Side-chain swaps in a minibinder for cytidine deaminase

The target is cytidine deaminase from Saccharomycetales: MPQLDLNNLQPPFSQDHRGLTDVEFETLKTKALEARNLSYSPYSNFKVGCSILLPDNTFIKGANVENASYGACICAERTTITHAVMLGHRSFKALAVSTELESIASPCGICRQVIREFADEKLTLPIFMFNKDGSKFVKMTLDDLLPLSFGPEQLQ

The starting minibinder is: GRIEIMIEAMEDDQPLAYEDEDVDIDDMSLEEKLQFVIDVARELIEEYLDEDLDYEVNAFLEDDDGNFLFVTIELFANGDVEIPYLRQN

In silico complex, binder last:
């Protein structure tokens, strides 16, 4: 399968982080970059970090955990969300990911659905996708990433 | 200028956020800004938090000209201070 050249497929990078204070944004960014160091990725050597800002102003970090059976790999977003859930948290103020790419990579479809489970009622949860050094990012809401999504309200 | 601070205990879940939109930082050197953050954070810890814990402090300062400093500071109960991350324009 040919590999896409991500440097030729550049997204419209975001210019501001509306909805977060500067300290919230900068801390969320640095935590996502740091979180790449937690990665277990011996097969791809591709580290992904994730950070979550909680409504109580705490931060949760996580990273991807690979498996020799690739269907058993767990993405950074899922490790971080399950960690937050085990600590008792059910809602998030913001989520960030960072990869080792010079541009950004967005959450995969499975991760978008997992994020959806815990998103706010209006699906406005901001998701920040940082490049390797955090100099570039894309900000989108969950609704932008997963429009007309299936969620808990449909199982009531 | 303005300052925004987030404080989080390293081993316990005691977060605090603080901001002040009217601080006189425009003439401060980098070292003076760092000491200002440390002093504000220690005052907040003394007033609102448990002084026996170690804390991570994340602070954003912006002067009236739009120059900024973001800093991560580790404040230890024994009085030690470490600065693992700093970025400024």
């Amino acid at each position: 399968m040919p590999q896409l050249d991500l440097n030729n497929l550049q997204p419209p990078f975001s210019q501001d982080h509306r909805g977060l204070t500067d300290v919230e944004f900068e801390t969320l960014k640095t935590k996502a970059l740091e979180a790449r160091n937690l990665s277990y990725s011996p097969y791809s050597n591709f580290k992904v970090g994730c950070s979550i800002l909680l409504p109580d102003n705490t931060f949760i970090k996580g990273a991807n955990v690979e498996n020799a059976s690739y269907g058993a790999c767990i993405c950074a977003e899922r490790t971080t969300i399950t960690h937050a859930v085990m600590l008792g948290h059910r809602s998030f103020k913001a989520l960030a990911v960072s990869t080792e790419l010079e541009s950004i990579a967005s959450p995969c479809g499975i991760c978008r659905q997992v994020i959806r489970e815990f998103a706010d009622e209006k699906l406005t949860l901001p998701i920040f996708m940082f490049n390797k050094d955090g100099s570039k990012f894309v900000k989108m809401t969950l609704d932008d990433l997963l429009p007309l999504s299936f969620g808990p309200e449909q199982l009531q | 200028g303005r300052i925004e601070i987030m404080i989080e205990a390293m081993e316990d879940d005691q977060p605090l956020a603080y901001e002040d939109e009217d601080v006189d930082i425009d003439d401060m050197s980098l070292e003076e800004k760092l000491q200002f953050v440390i002093d504000v954070a220690r005052e907040l810890i003394e007033e609102y938090l448990d002084e026996d814990l170690d804390y991570e402090v994340n602070a954003f300062l912006e002067d009236d000209d739009g120059n900024f400093l973001f800093v991560t500071i580790e404040l230890f109960a024994n009085g030690d201070v470490e600065i693992p991350y700093l970025r400024q324009n």

Every structure and outcome here comes from computation, not from measurement at the bench.

Step 1. The binder's Asn58 rests on target Thr27, and its Phe70 on target Glu26, both reaching from strands to a helix. If we swap in N58G+F70N, does the binder hold onto the target any differently? Prediction: Yes, it loses much of its hold, so the start remains the working design. No reliable complex emerges, perhaps because both swaps remove surface that covered the helix.

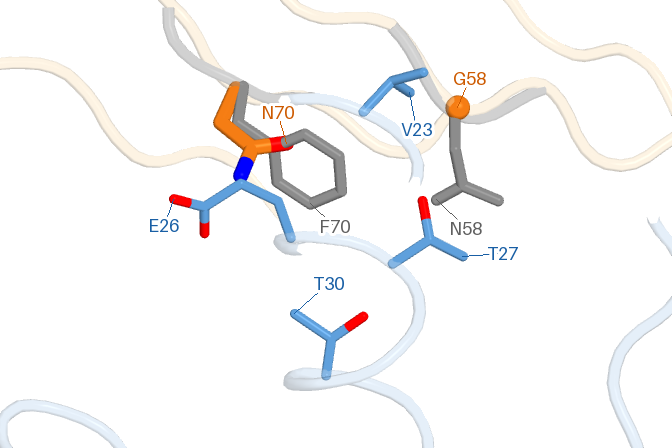
N58G+F70N overlaid on the earlier pose near target Glu26 and Thr27, with old side chains gray, new ones orange and target residues blue. Each close-up shows one of several predicted models, with close polar atoms joined by dashes; only those that persist from model to model count as bonds in the text.

Step 2. Binder Asn58 touches target Thr27, binder Phe60 covers target Asp22, Val23 and Glu26, and binder Tyr85 meets target Thr30. Does N58Q+F60H+Y85I tend to improve or spoil binding? Prediction: It tends to spoil it badly. The binder's placement becomes uncertain. Polar histidine may cover target Val23 poorly, though any of the three swaps could be responsible.

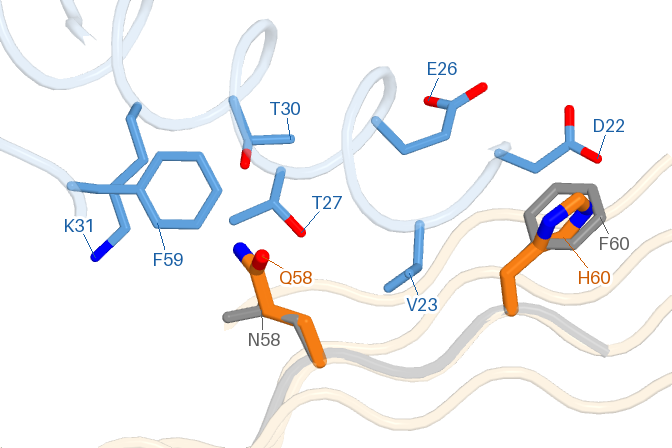
N58Q+F60H overlaid on the earlier pose near target Val23, Glu26 and Thr27.

Step 3. Along the binder's third strand, Glu56 forms a salt bridge with target Lys31, while Asn58 and Phe60 lie against the same target helix. Would E56N+N58S+F60K hurt how the binder sticks? Prediction: Yes, it should hurt greatly. The new contacts cannot be trusted, but losing a charge pair and an aromatic face together is plausibly costly.

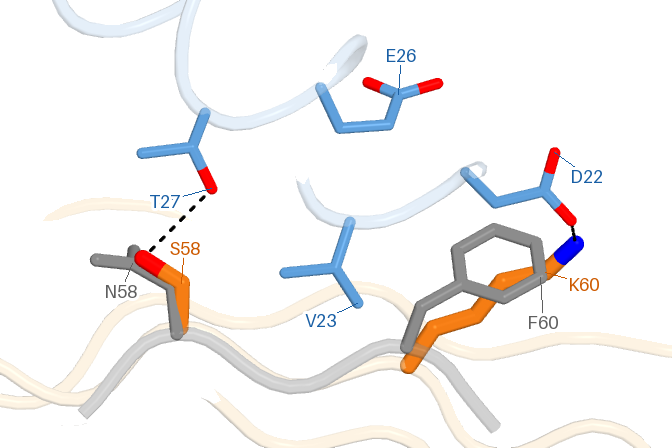
N58S+F60K beside target Asp22, Val23, Glu26 and Thr27.

Step 4. In a binder loop, Asp13 grazes target Thr58 and Pro15 sits against target Asn57 and Thr58. How does D13S+P15R change affinity? Prediction: It probably lowers it sharply. Binder Arg15 gains a salt bridge to target Asp56, binder Ser13 makes no lasting contact, and binder Met6 trades target Asn57 for Thr27. Proline's rigidity and fit may be worth more than the new charge pair.

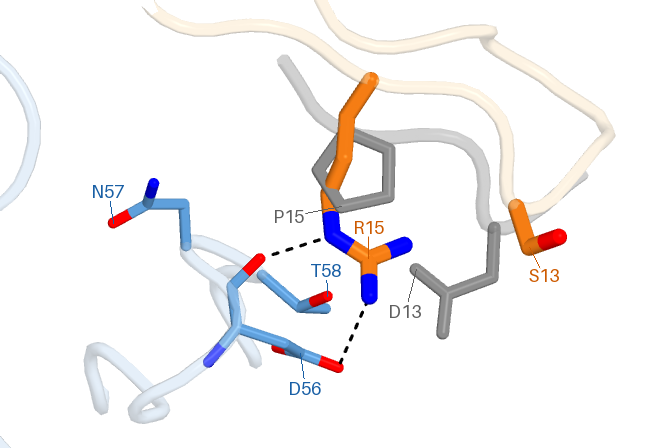
D13S+P15R beside target Asp56, Asn57 and Thr58.

Step 5. The binder's Glu8 only brushes target Lys31, Thr58 and Phe59, while its Phe60 and Phe70 both meet target Glu26. With E8M+F60N+F70N, does it hold on any differently? Prediction: Yes, far more weakly. It finds no clear position, possibly because small amides cannot replace two broad rings against the helix.

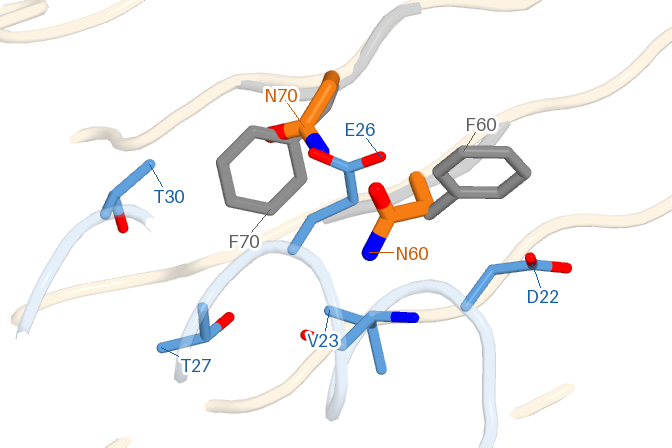
F60N+F70N overlaid on the earlier pose near target Asp22, Val23 and Glu26.

Step 6. F60W+F70V enlarges the binder ring over target Asp22, Val23 and Glu26 and shrinks its neighbor on Glu26. Does this improve or spoil binding? Prediction: It is likely to spoil it severely. No dependable arrangement is found. Both side chains remain hydrophobic, which suggests that shape matters too.

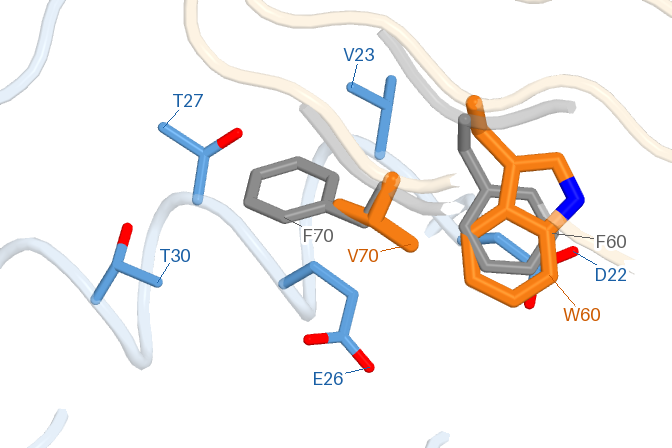
F60W+F70V beside target Asp22, Val23 and Glu26.

Step 7. On the binder's first strand, Arg2 pairs with target Asp22, Glu4 hydrogen-bonds to the backbone of target Asp22 and Val23, and Glu8 makes only glancing contact. Would R2V+E4M+E8A hurt binding? Prediction: Yes, considerably. The complex is left uncertain. These nonpolar side chains can supply neither the salt bridge nor the hydrogen bonds, which may explain the loss.

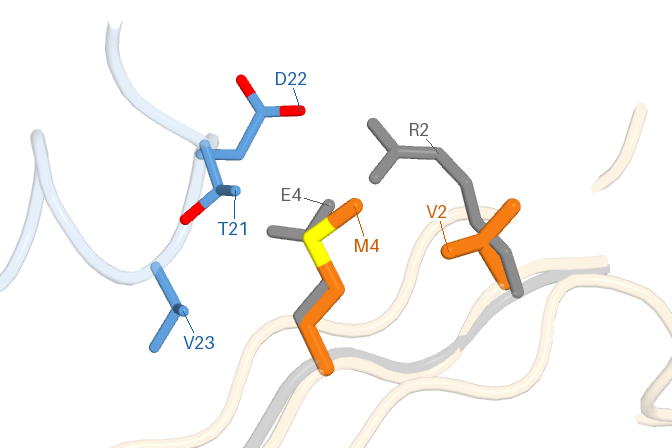
R2V+E4M overlaid on the earlier pose near target Thr21, Asp22 and Val23.

Step 8. Binder Pro15 leans on target Asn57 and Thr58, and binder Asn58 on target Thr27. What does P15D+N58I do to affinity? Prediction: It probably lowers it a great deal. No convincing fit appears. Aspartate might loosen the loop or repel target Asp56, and branched isoleucine might crowd the helix.

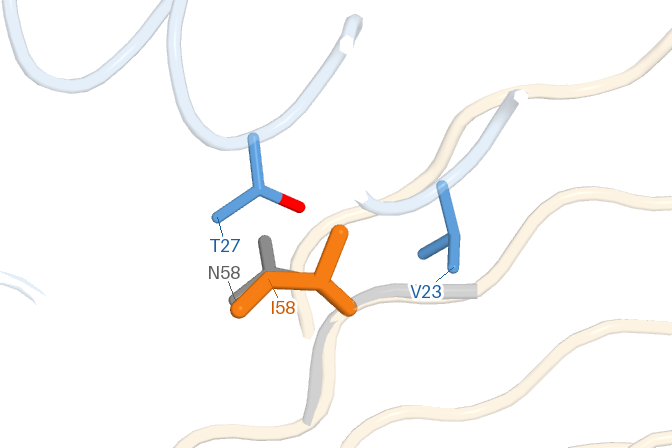
N58I overlaid on the earlier pose near target Val23 and Thr27.

Step 9. The binder's Glu8 skims target Lys31, Thr58 and Phe59, and its Phe70 lies on target Glu26. Does swapping in E8G+F70W alter its hold? Prediction: Yes, it holds much less well. Its position is unresolved. Glycine can destabilize a strand, and tryptophan may be too bulky here.

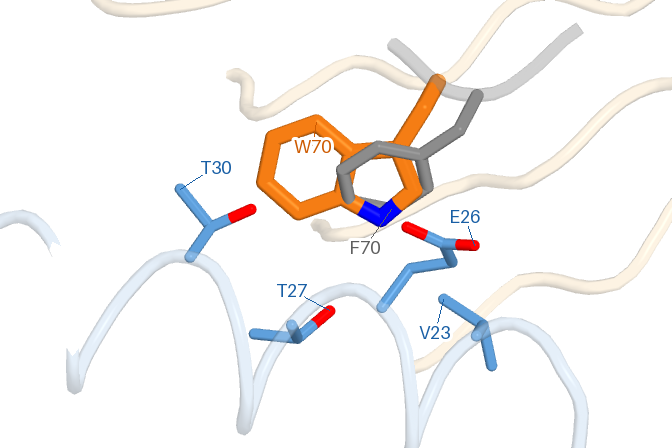
F70W beside target Glu26, Thr27 and Thr30.

Step 10. Binder Glu4 bonds to the backbone of target Asp22 and Val23, binder Asn58 meets target Thr27, and binder Ala59 just reaches target Val23. Does E4Q+N58L+A59V tend to improve or spoil binding? Prediction: It tends to spoil it markedly. There are no reliable contacts to explain why, though neutral glutamine may accept the backbone hydrogen bonds less strongly.

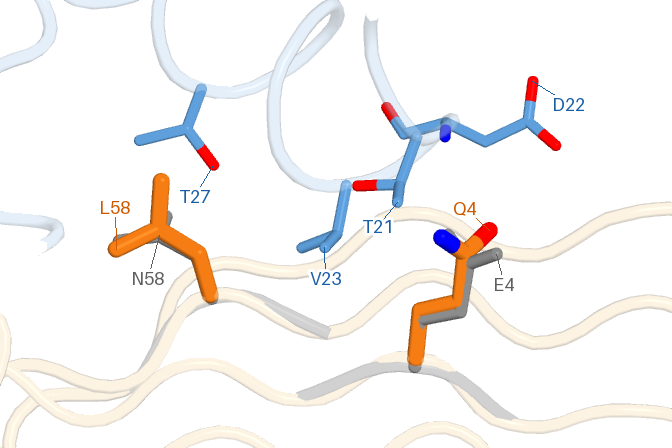
E4Q+N58L overlaid on the earlier pose near target Asp22, Val23 and Thr27.

Step 11. The binder's Met6 nestles among target Val23, Glu24, Asn57 and Phe59, its Asp13 grazes target Thr58, and its Phe70 meets target Glu26. Would M6Y+D13G+F70L hurt how it sticks? Prediction: Yes, it should hurt a lot. No settled complex results. Tyrosine may not fit where flexible methionine does, although the other swaps could contribute.

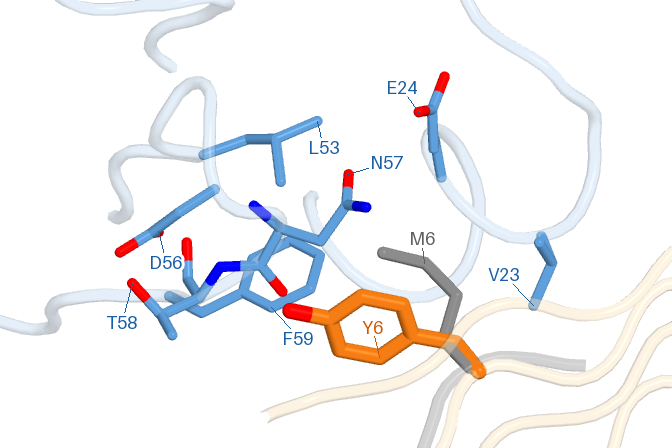
M6Y overlaid on the earlier pose near target Val23, Glu24, Asn57 and Phe59.

Step 12. Binder Arg2 forms a salt bridge with target Asp22, whereas the binder's helical Leu34 and fourth-strand Glu74 have no lasting target contact. How does R2K+L34I+E74K change affinity? Prediction: It probably raises it, and this becomes the working design. Binder Lys2 keeps the bridge, and the other two still make no regular contact, so their contacts do not explain the gain. E74K might help by reducing the binder's large negative charge.

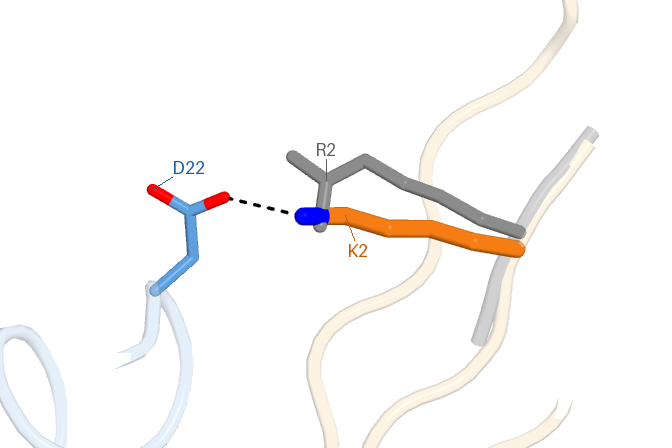
R2K beside target Asp22.

Step 13. The binder's Phe70 now spans target Glu26, Thr27 and Thr30, its Glu56 pairs with target Lys31, and its Asn58 touches target Thr27. If we swap in E56L+N58H+F70Y, does the hold change? Prediction: Yes, it weakens greatly, and the swaps are dropped. Binder His58 still touches target Thr27, and binder Tyr70 hydrogen-bonds to it while resting on target Glu26. Binder Leu56 loses contact, binder Asp13 picks up target Lys31, and binder Met6 leaves target Val23 and Asn57. The new polar bonds apparently cannot repay the lost packing and original bridge.

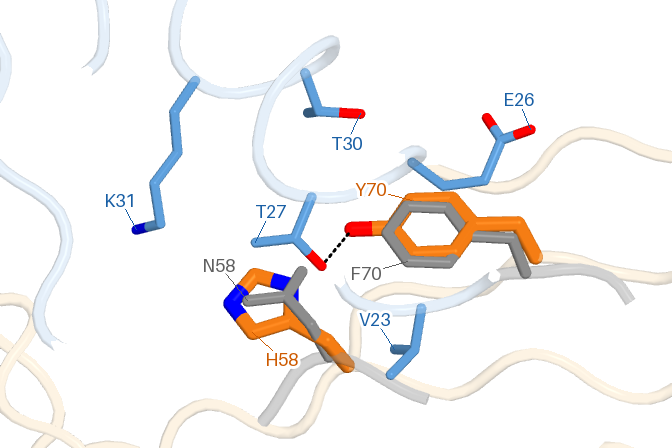
N58H+F70Y beside target Glu26, Thr27 and Thr30.

Step 14. Binder Glu4 bonds to the backbone of target Asp22 and Val23, and binder Met6 sits among target Val23, Glu24, Asn57 and Phe59. Does E4T+M6F improve or spoil binding? Prediction: It is likely to spoil it badly. Binder Phe6 keeps those neighbors and adds target Thr27, but binder Thr4 merely touches target Val23. The binder's Lys2 also loses its bridge, and its Phe70 leaves target Thr27. Extra bulk seems a poor substitute for the polar anchors.

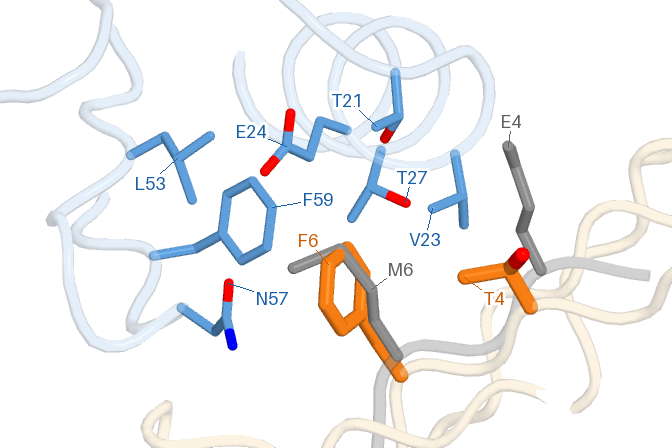
E4T+M6F beside target Val23, Glu24, Thr27 and Phe59.

Step 15. Binder Met6 contacts those same four target residues, while Ala9, further along its strand, has no regular target partner. Would M6I+A9G hurt how the binder sticks? Prediction: No, it should actually help, and both swaps join the working design. Binder Ile6 keeps target Val23, Glu24 and Phe59 but releases Asn57, and binder Gly9 makes no lasting contact. Compact, strand-favoring isoleucine may suit this largely hydrophobic patch, though its effect cannot be separated from that of A9G.

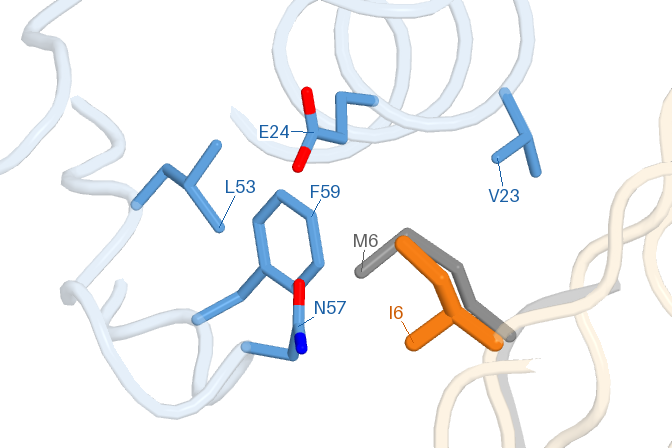
M6I beside target Val23, Glu24, Asn57 and Phe59.

Step 16. Binder Glu8 now pairs with target Lys31 and hydrogen-bonds to the backbone of target Phe59. Binder Phe70 covers target Glu26, Thr27 and Thr30, and binder Arg87 bridges to target Glu26 near Lys29. How does E8G+F70H+R87E change affinity? Prediction: It probably lowers it steeply. Binder Gly8 loses contact, binder His70 retains only target Glu26, and binder Ile6 leaves target Glu24. Binder Glu87 sits near target Glu26, likely turning attraction into repulsion.

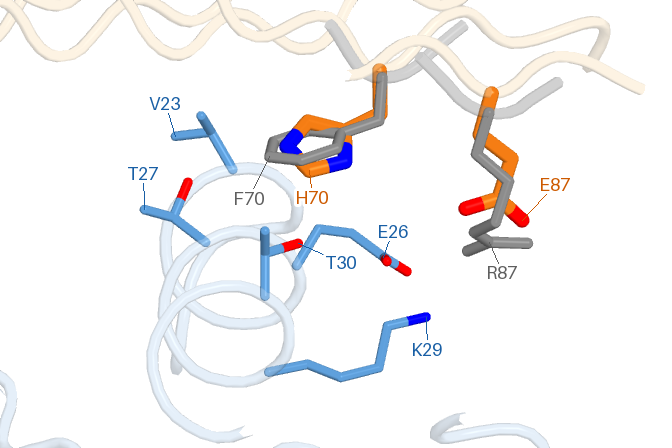
F70H+R87E beside target Glu26, Thr27, Lys29 and Thr30.

Step 17. The binder's Glu4 bonds to the target backbone despite the like charge of target Asp22, and its Glu8 engages target Lys31 and Phe59. With E4R+E8D, does it hold on any differently? Prediction: Yes, it loses much of its hold. No trustworthy placement emerges. Arginine complements Asp22 in charge but cannot accept glutamate's hydrogen bonds, and aspartate may be too short to reach its partners.

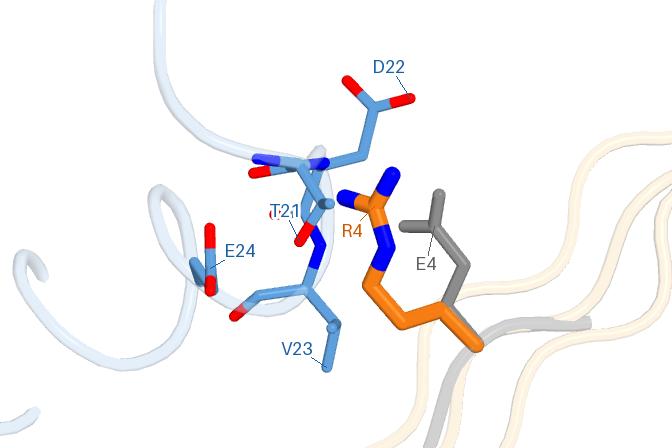
E4R overlaid on the earlier pose near target Asp22, Val23 and Glu24.

The best design by prediction carries R2K+M6I+A9G+L34I+E74K, from steps 12 and 15: GKIEIIIEGMEDDQPLAYEDEDVDIDDMSLEEKIQFVIDVARELIEEYLDEDLDYEVNAFLEDDDGNFLFVTIKLFANGDVEIPYLRQN

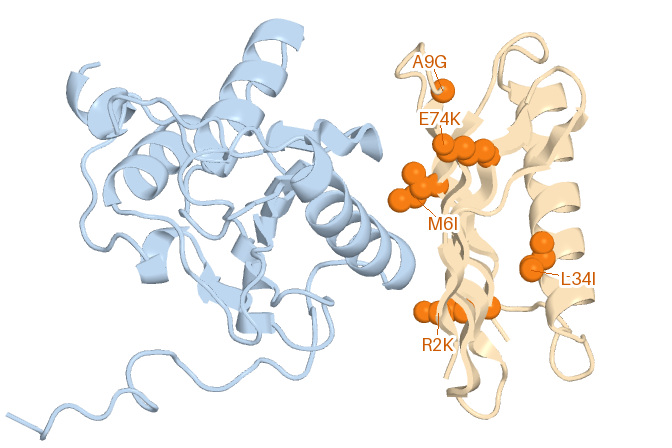
The whole final complex, with the target pale blue, the binder pale orange and side chains that differ from the start as orange spheres.

The predictions favor a binder sheet laid against the target helix running from Asp22 to Lys31. At its center they favor a compact hydrophobic side chain, binder Ile6, against target Val23 and Phe59, with binder Phe60 and Phe70 along the helix and a modest Asn58 over target Thr27. Binder Tyr85 on target Thr30 and binder Pro15 by target Asp56 and Asn57 complete the packing.

Around this center, the favored design has positive side chains at binder positions 2 and 87, facing target Asp22 and Glu26. It has glutamates at binder positions 8 and 56 for target Lys31, and at position 4 for the target backbone.

The predictions argue against aromatic rings at binder position 6, resizing either phenylalanine or making it polar, replacing binder Glu4, Pro15 or Asn58, and removing or reversing the paired charges. Because every step combines swaps, each single-position preference remains an inference.